# Changing a nanobody against a clostridial spore coat protein

The target is a spore coat protein from Clostridia, or possibly one domain of it.

Target sequence: MKNSKREITLNEYDSLEDMLFMEKSLMREYCTAIFSARRKETRVYLVEAFSSVAEDVFFLEDLLAARADQKEKD

Starting nanobody (the binder), numbered sequentially: QVQLVESGGGLVQAGGSLRLSCAASGSIFRILLVGWYRQAPGKERELVAAIAFDDEIKYADSVKGRFTISRDNAKNTVYLQMNSLKPEDTAVYYCNFVVREYTDDGSTVKDYWGKGTPVTVSS

Predicted complex (target, then binder):
Amino acid sequence: MKNSKREITLNEYDSLEDMLFMEKSLMREYCTAIFSARRKETRVYLVEAFSSVAEDVFFLEDLLAARADQKEKD
Amino acid sequence: QVQLVESGGGLVQAGGSLRLSCAASGSIFRILLVGWYRQAPGKERELVAAIAFDDEIKYADSVKGRFTISRDNAKNTVYLQMNSLKPEDTAVYYCNFVVREYTDDGSTVKDYWGKGTPVTVSS
């Protein structure tokens, strides 16, 4: 039965995982833009924006790793 | 501080091969993007190949099938294997690292470029 999996997807851990997924998707979009950038000013802006998102990802990864001993099965 | 050392360029006949290397040293916490760009005289610098934070690889259309990017994470080194070289590949090749580096207060993300290594492909 899959009832415990549904119940678990509503907890704080699952919300943080969803946020991490969304932030990584944003990092991917910034990578695509950085690779295509032709002007120095545009690249500087994009790398700084990418860096800000990356710091959020690193924070979430560390937070979730600290809870890994209690994590749910896939 | 991060320092980049490029090597492997030079003069080669059309159809030949070269392998470029770029080693990063310094206070690297994590490599986020790594790749190779090139600039021919009178042209804008263009992406050649890159590896992103999630290991996805991108190549310029003009080099697909001929060039292969790889990395050695233990050595903080990126490579570009260039096969079936054409005169149109003549350019200065630059390695690029976007890294999370250690600072006195923690870490920050920085964009580093190599000095460039010339590649000349003769007919």

All structures and effects on binding here are computed predictions, not measurements.

## L33A and T108V

The L33A/T108V variant is predicted to bind about as well as its parent, the starting design. In the binder's CDR1, L33 packs against target C31, I34, F35 and F50, while alanine reaches only F35. In CDR3, T108 grazes target E55, and valine makes no lasting contact. The contacts do not explain why losing this packing costs so little. Neither change is kept.

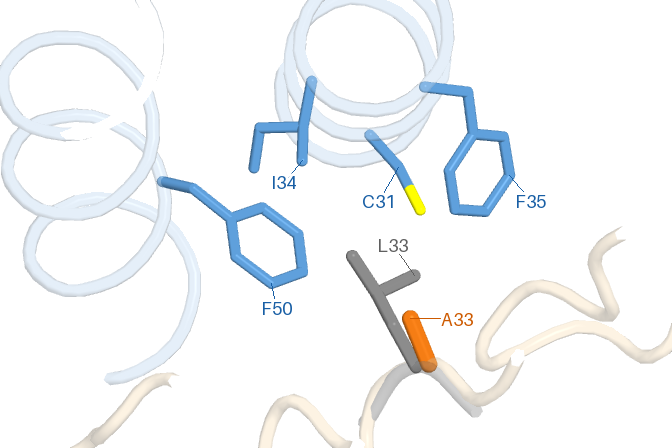
L33A beside target C31, I34, F35 and F50, with the old side chain gray, the new one orange and target residues blue. Throughout, dashed lines are the polar contacts of just the one model drawn; a bond that most other predictions lack is treated as absent in the text.

## V98P

Computed binding for V98P is far weaker. The binder's V98, in CDR3, rests against target F50, but with proline the model cannot place the binder reliably. Proline restricts the backbone and removes its amide hydrogen, which may distort the loop. Valine stays.

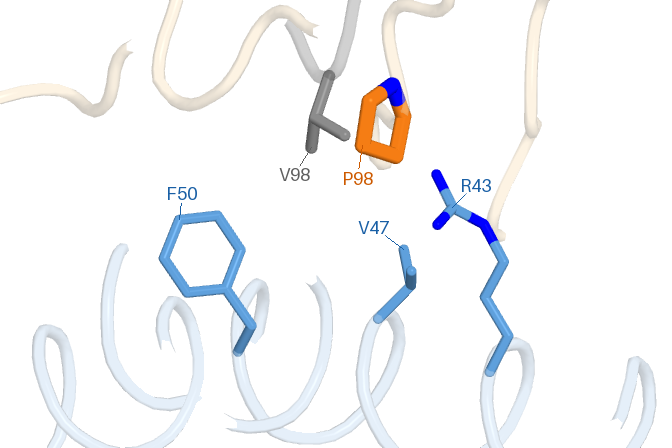
V98P near target R43, V47 and F50.

## R100L

With R100L, predicted binding holds steady. Arginine and leucine at this CDR3 position both lie against target F58, suggesting that the contact needs a hydrocarbon surface more than a charge. The parent keeps R100.

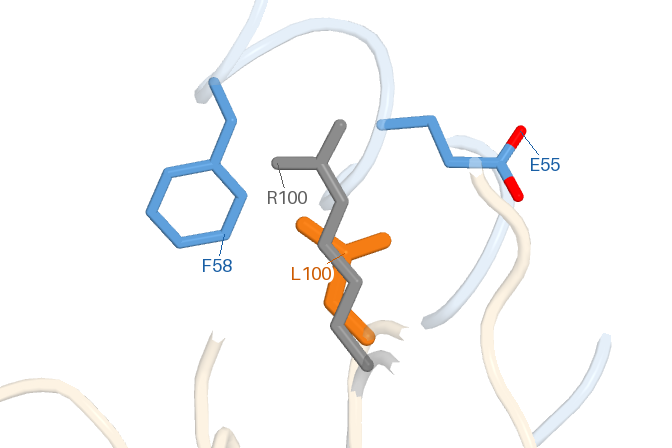
R100L near target E55 and F58.

## D111V

Relative to the parent, modelled binding deteriorates sharply with D111V. The binder's D111, in CDR3, forms a salt bridge with target R43 and touches target V47. Valine cannot pair with arginine, which may be why no dependable complex emerges. The change is dropped.

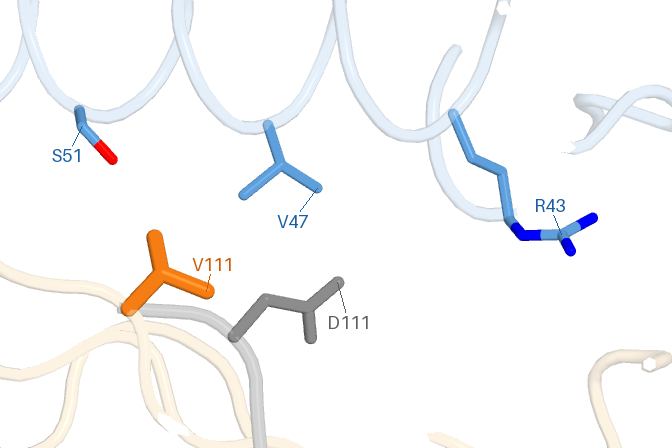
D111V near target R43, V47 and S51.

## D111Y

The D111Y variant is expected to bind far worse than the parent. Tyrosine offers a ring and a hydroxyl but no negative charge for target R43, and the binder's placement is again uncertain. These features apparently cannot replace the salt bridge, so aspartate remains.

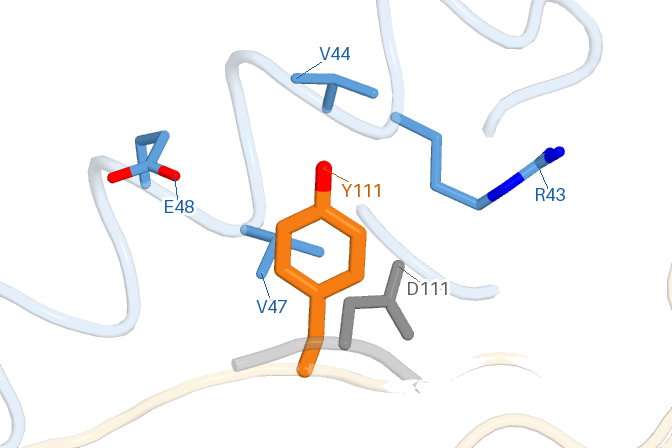
D111Y among target R43, V44, V47 and E48.

## F53L and V109Q

For F53L with V109Q, the computation gives much weaker binding. In the parent, F53 of CDR2 spans target M27, R28, C31 and F50, and V109 of CDR3 touches target S51. The variant has no trustworthy pose. Either the loss of the broad ring or the longer, polar glutamine could be responsible, and both are discarded.

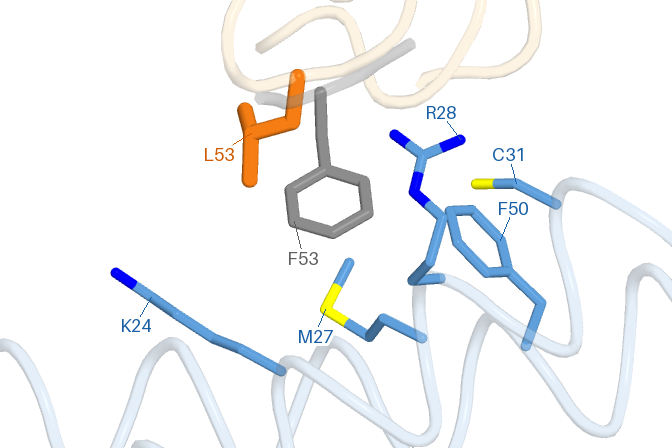
F53L, laid onto the parent's pose, near target K24, M27, R28, C31 and F50.

## D111T

The takeaway for D111T is a steep fall in predicted binding. Threonine is small and can form hydrogen bonds, yet it too leaves the complex unresolved. All three replacements for the binder's D111 are neutral, so the charge facing target R43 is probably what matters. D111 stays.

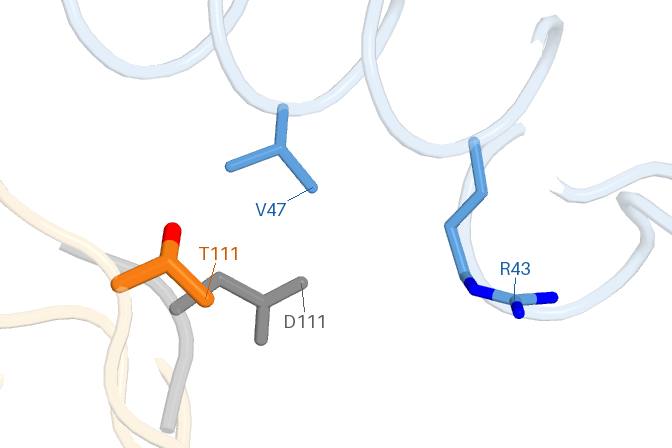
D111T beside target R43 and V47.

## V98Y

Against the parent, V98Y greatly weakens computed binding. A ring might in principle stack on target F50, where valine packs, but no convincing arrangement appears. Taken with the proline result, this suggests a site sensitive to both bulk and backbone shape. V98 is retained.

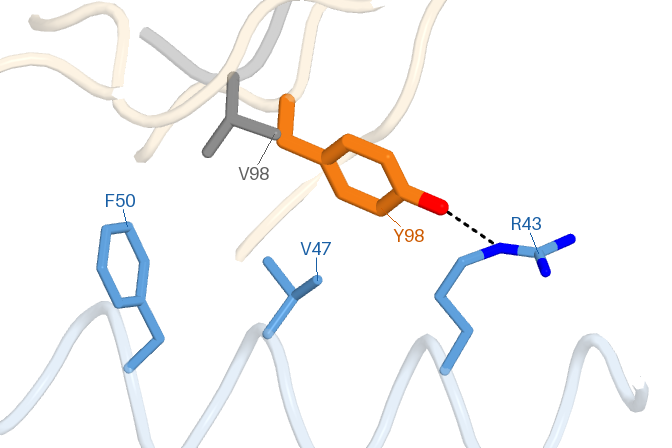
V98Y near target R43, V47 and F50.

## K58H

The K58H variant binds about equally well in the prediction. Histidine at this CDR2 position packs on target F35, as lysine does. Elsewhere, binder E44 gains contact with target R38, while binder F53 loses contact with target F50. Lysine's charge seems dispensable, but without a clear gain the parent is unchanged.

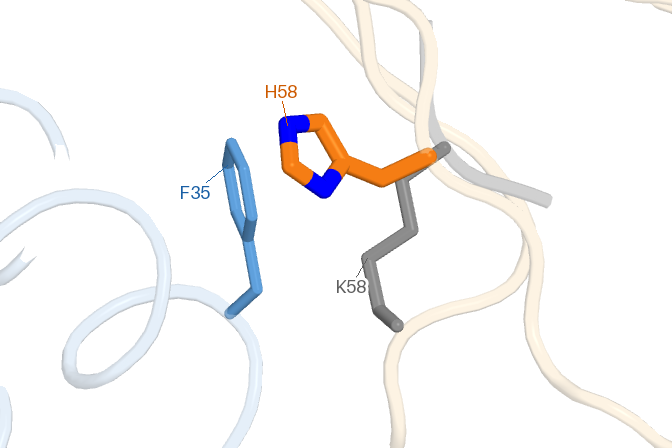
K58H against target F35.

## A50I

Computed for A50I: much weaker binding. The binder's A50, in CDR2, already meets target F35 with only a methyl group. Isoleucine yields no reliable pose, plausibly because its branched side chain needs more room than the site offers. Alanine stays.

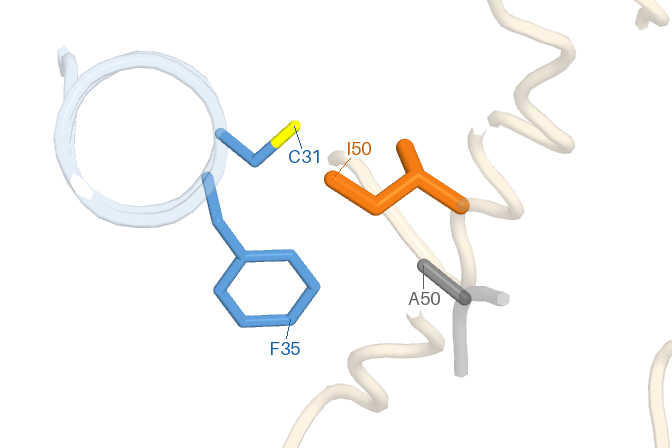
A50I near target C31 and F35.

## L33Q and D54K

With L33Q and D54K together, predicted binding deteriorates greatly. Glutamine brings a polar amide to the hydrophobic patch around target I34, F35 and F50. Lysine replaces a CDR2 aspartate that forms a salt bridge with target R28, setting positive against positive. Either could explain why the model finds no dependable pose, and neither is kept.

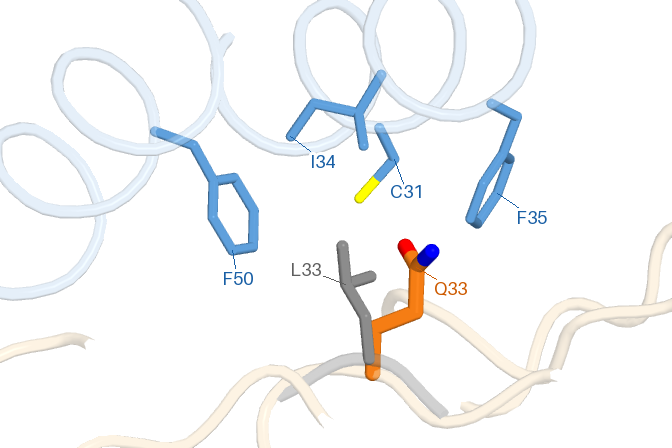
L33Q, laid onto the parent's pose, near target C31, I34, F35 and F50.

## N96Y

Compared with the parent, N96Y lowers modelled binding. The binder's N96, at the base of CDR3, hydrogen-bonds to target R43. Tyrosine instead packs against target I34 and R43, and binder D111 loses its salt bridge to that arginine. The added packing apparently cannot repay the two polar interactions, so N96 remains.

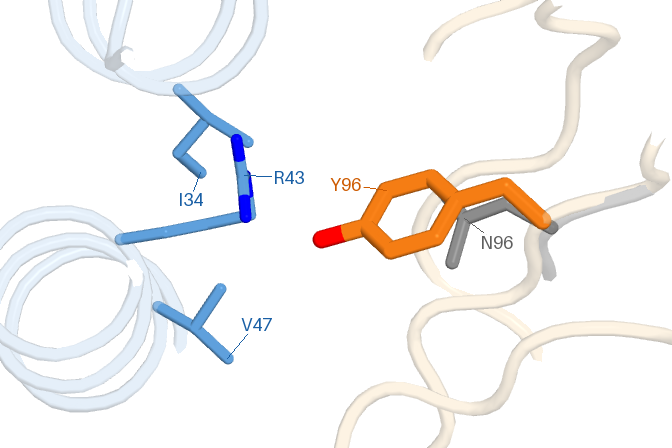
N96Y near target I34, R43 and V47.

## N96Q

The N96Q variant is predicted to bind far worse. Glutamine keeps the amide but is one carbon longer; it loses the hydrogen bond to target R43 and merely brushes target V47. Binder V109 gains contact with target E55, but binder D111 again loses its salt bridge. Asparagine's short reach seems to suit the arrangement around the arginine, and it stays.

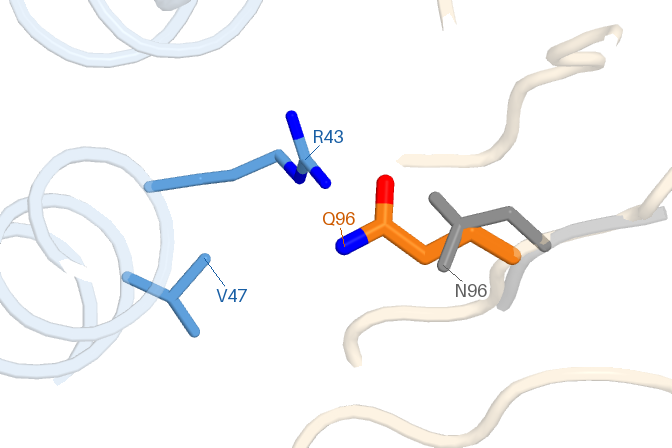
N96Q beside target R43 and V47.

## L32M and V98F

The computation for L32M with V98F points to much weaker binding. In the parent, L32 of CDR1 contacts target F50 and F58, and V98 also meets target F50. The variant cannot be placed with confidence. Crowding by phenylalanine would fit the V98Y result, although methionine may contribute. Both changes are dropped.

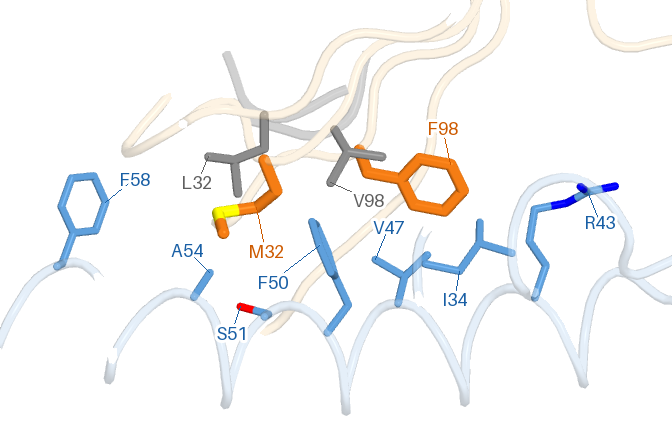
L32M and V98F near target I34, R43, V47, F50, S51, A54 and F58.

## V109G

The takeaway for V109G is that predicted binding improves. Valine packs on target S51, whereas glycine makes a backbone hydrogen bond to target E48. Removing the side chain may let CDR3 settle differently against the helix.

Other contacts shift too. Binder R30 gains a salt bridge with target E55, binder L32 trades target F58 for S51 and A54, and binder F53 loses target R28 and C31. The benefit may therefore extend beyond one hydrogen bond. This variant becomes the parent.

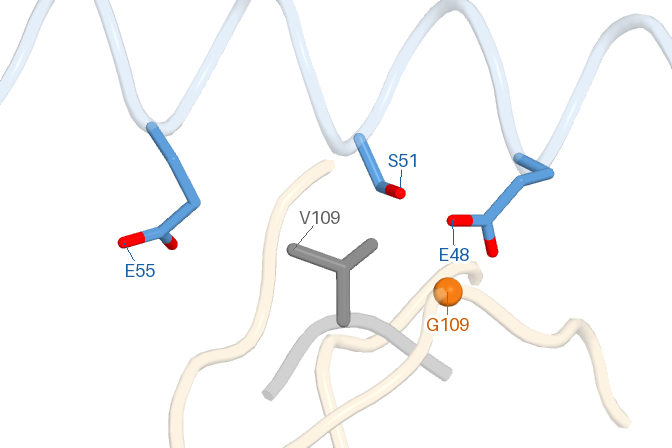
V109G near target E48, S51 and E55.

## T108V

Relative to the new parent, computed binding is essentially unchanged by T108V. The binder's T108 now hydrogen-bonds to target E48. Valine has a similar shape but no hydroxyl, and makes only glancing contact there. That bond seems to contribute little, and the change is not adopted.

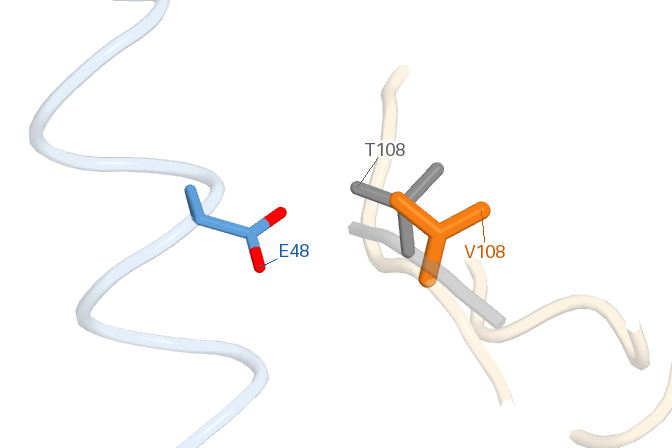
T108V beside target E48.

## R100L and S107T

The R100L/S107T variant is expected to bind better than its parent. There, binder R100 forms a salt bridge with target E48, hydrogen-bonds to target S51 and packs on target E55. Leucine gives up the polar bonds and lies against target S51, E55 and F58. Also in CDR3, S107 has no persistent contact, while threonine hydrogen-bonds to target E55.

Binder L32, L33 and F53 pick up target F58, I34 and R28, respectively. Binder R30 loses its salt bridge with target E55, and binder F53 loses target A54 and V57. R100L alone made little difference earlier, but on a different parent, so neither change can take sole credit. Both are carried forward.

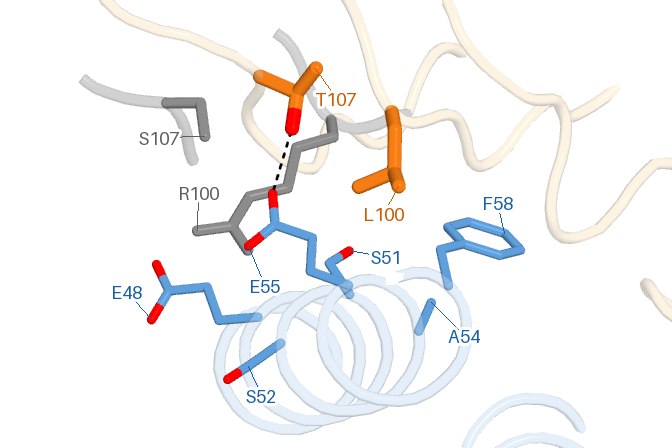
R100L and S107T near target E48, S51, S52, A54, E55 and F58.

## L33F and L100F

Computed binding for L33F with L100F is far weaker. At binder position 33, phenylalanine keeps target I34, F35 and F50 but loses C31. At position 100, it keeps target E55 and F58 but loses S51. Binder R30 gains a salt bridge with target E61. The rigid rings may fit less closely than leucine, though their effects cannot be separated. Both leucines stay.

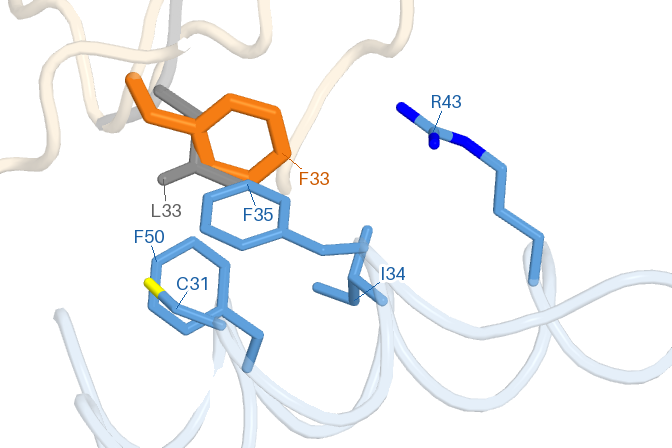
L33F near target C31, I34, F35, R43 and F50.

## The best design

The best design carries R100L, S107T and V109G, and its predicted binding is far better than that of the starting nanobody, with a confidently modelled interface.

Final sequence: QVQLVESGGGLVQAGGSLRLSCAASGSIFRILLVGWYRQAPGKERELVAAIAFDDEIKYADSVKGRFTISRDNAKNTVYLQMNSLKPEDTAVYYCNFVVLEYTDDGTTGKDYWGKGTPVTVSS

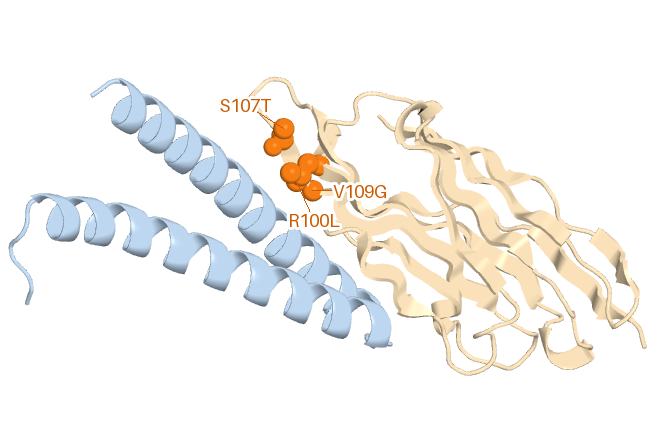
The whole final complex, with the target pale blue, the binder pale orange and the side chains that differ from the start as orange spheres.

## What this target wants from a binder

The predictions favor a precise polar setting for target R43: a negative charge at binder position 111 and a short amide at 96, alongside a hydrogen bond from framework Y37. Binder D54 and E44 also pair with target R28 and R38, though neither is tested alone.

Over the target's hydrophobic surface, the predictions favor compact side chains on the binder: alanine at 50 against target F35, and valine at 98 against target V47 and F50. Binder L32, L33 and F53 supply further packing, although the tolerated L33A/T108V pair suggests that position 33 can shrink. Along the target helix from E48 to F58, the favored binder combination is glycine at 109, leucine at 100 and threonine at 107. Positions 58 and 108 tolerate the changes tried.

The predictions argue against neutralizing binder D111, lengthening N96, enlarging A50, placing proline or a ring at 98, or putting phenylalanine at both 33 and 100.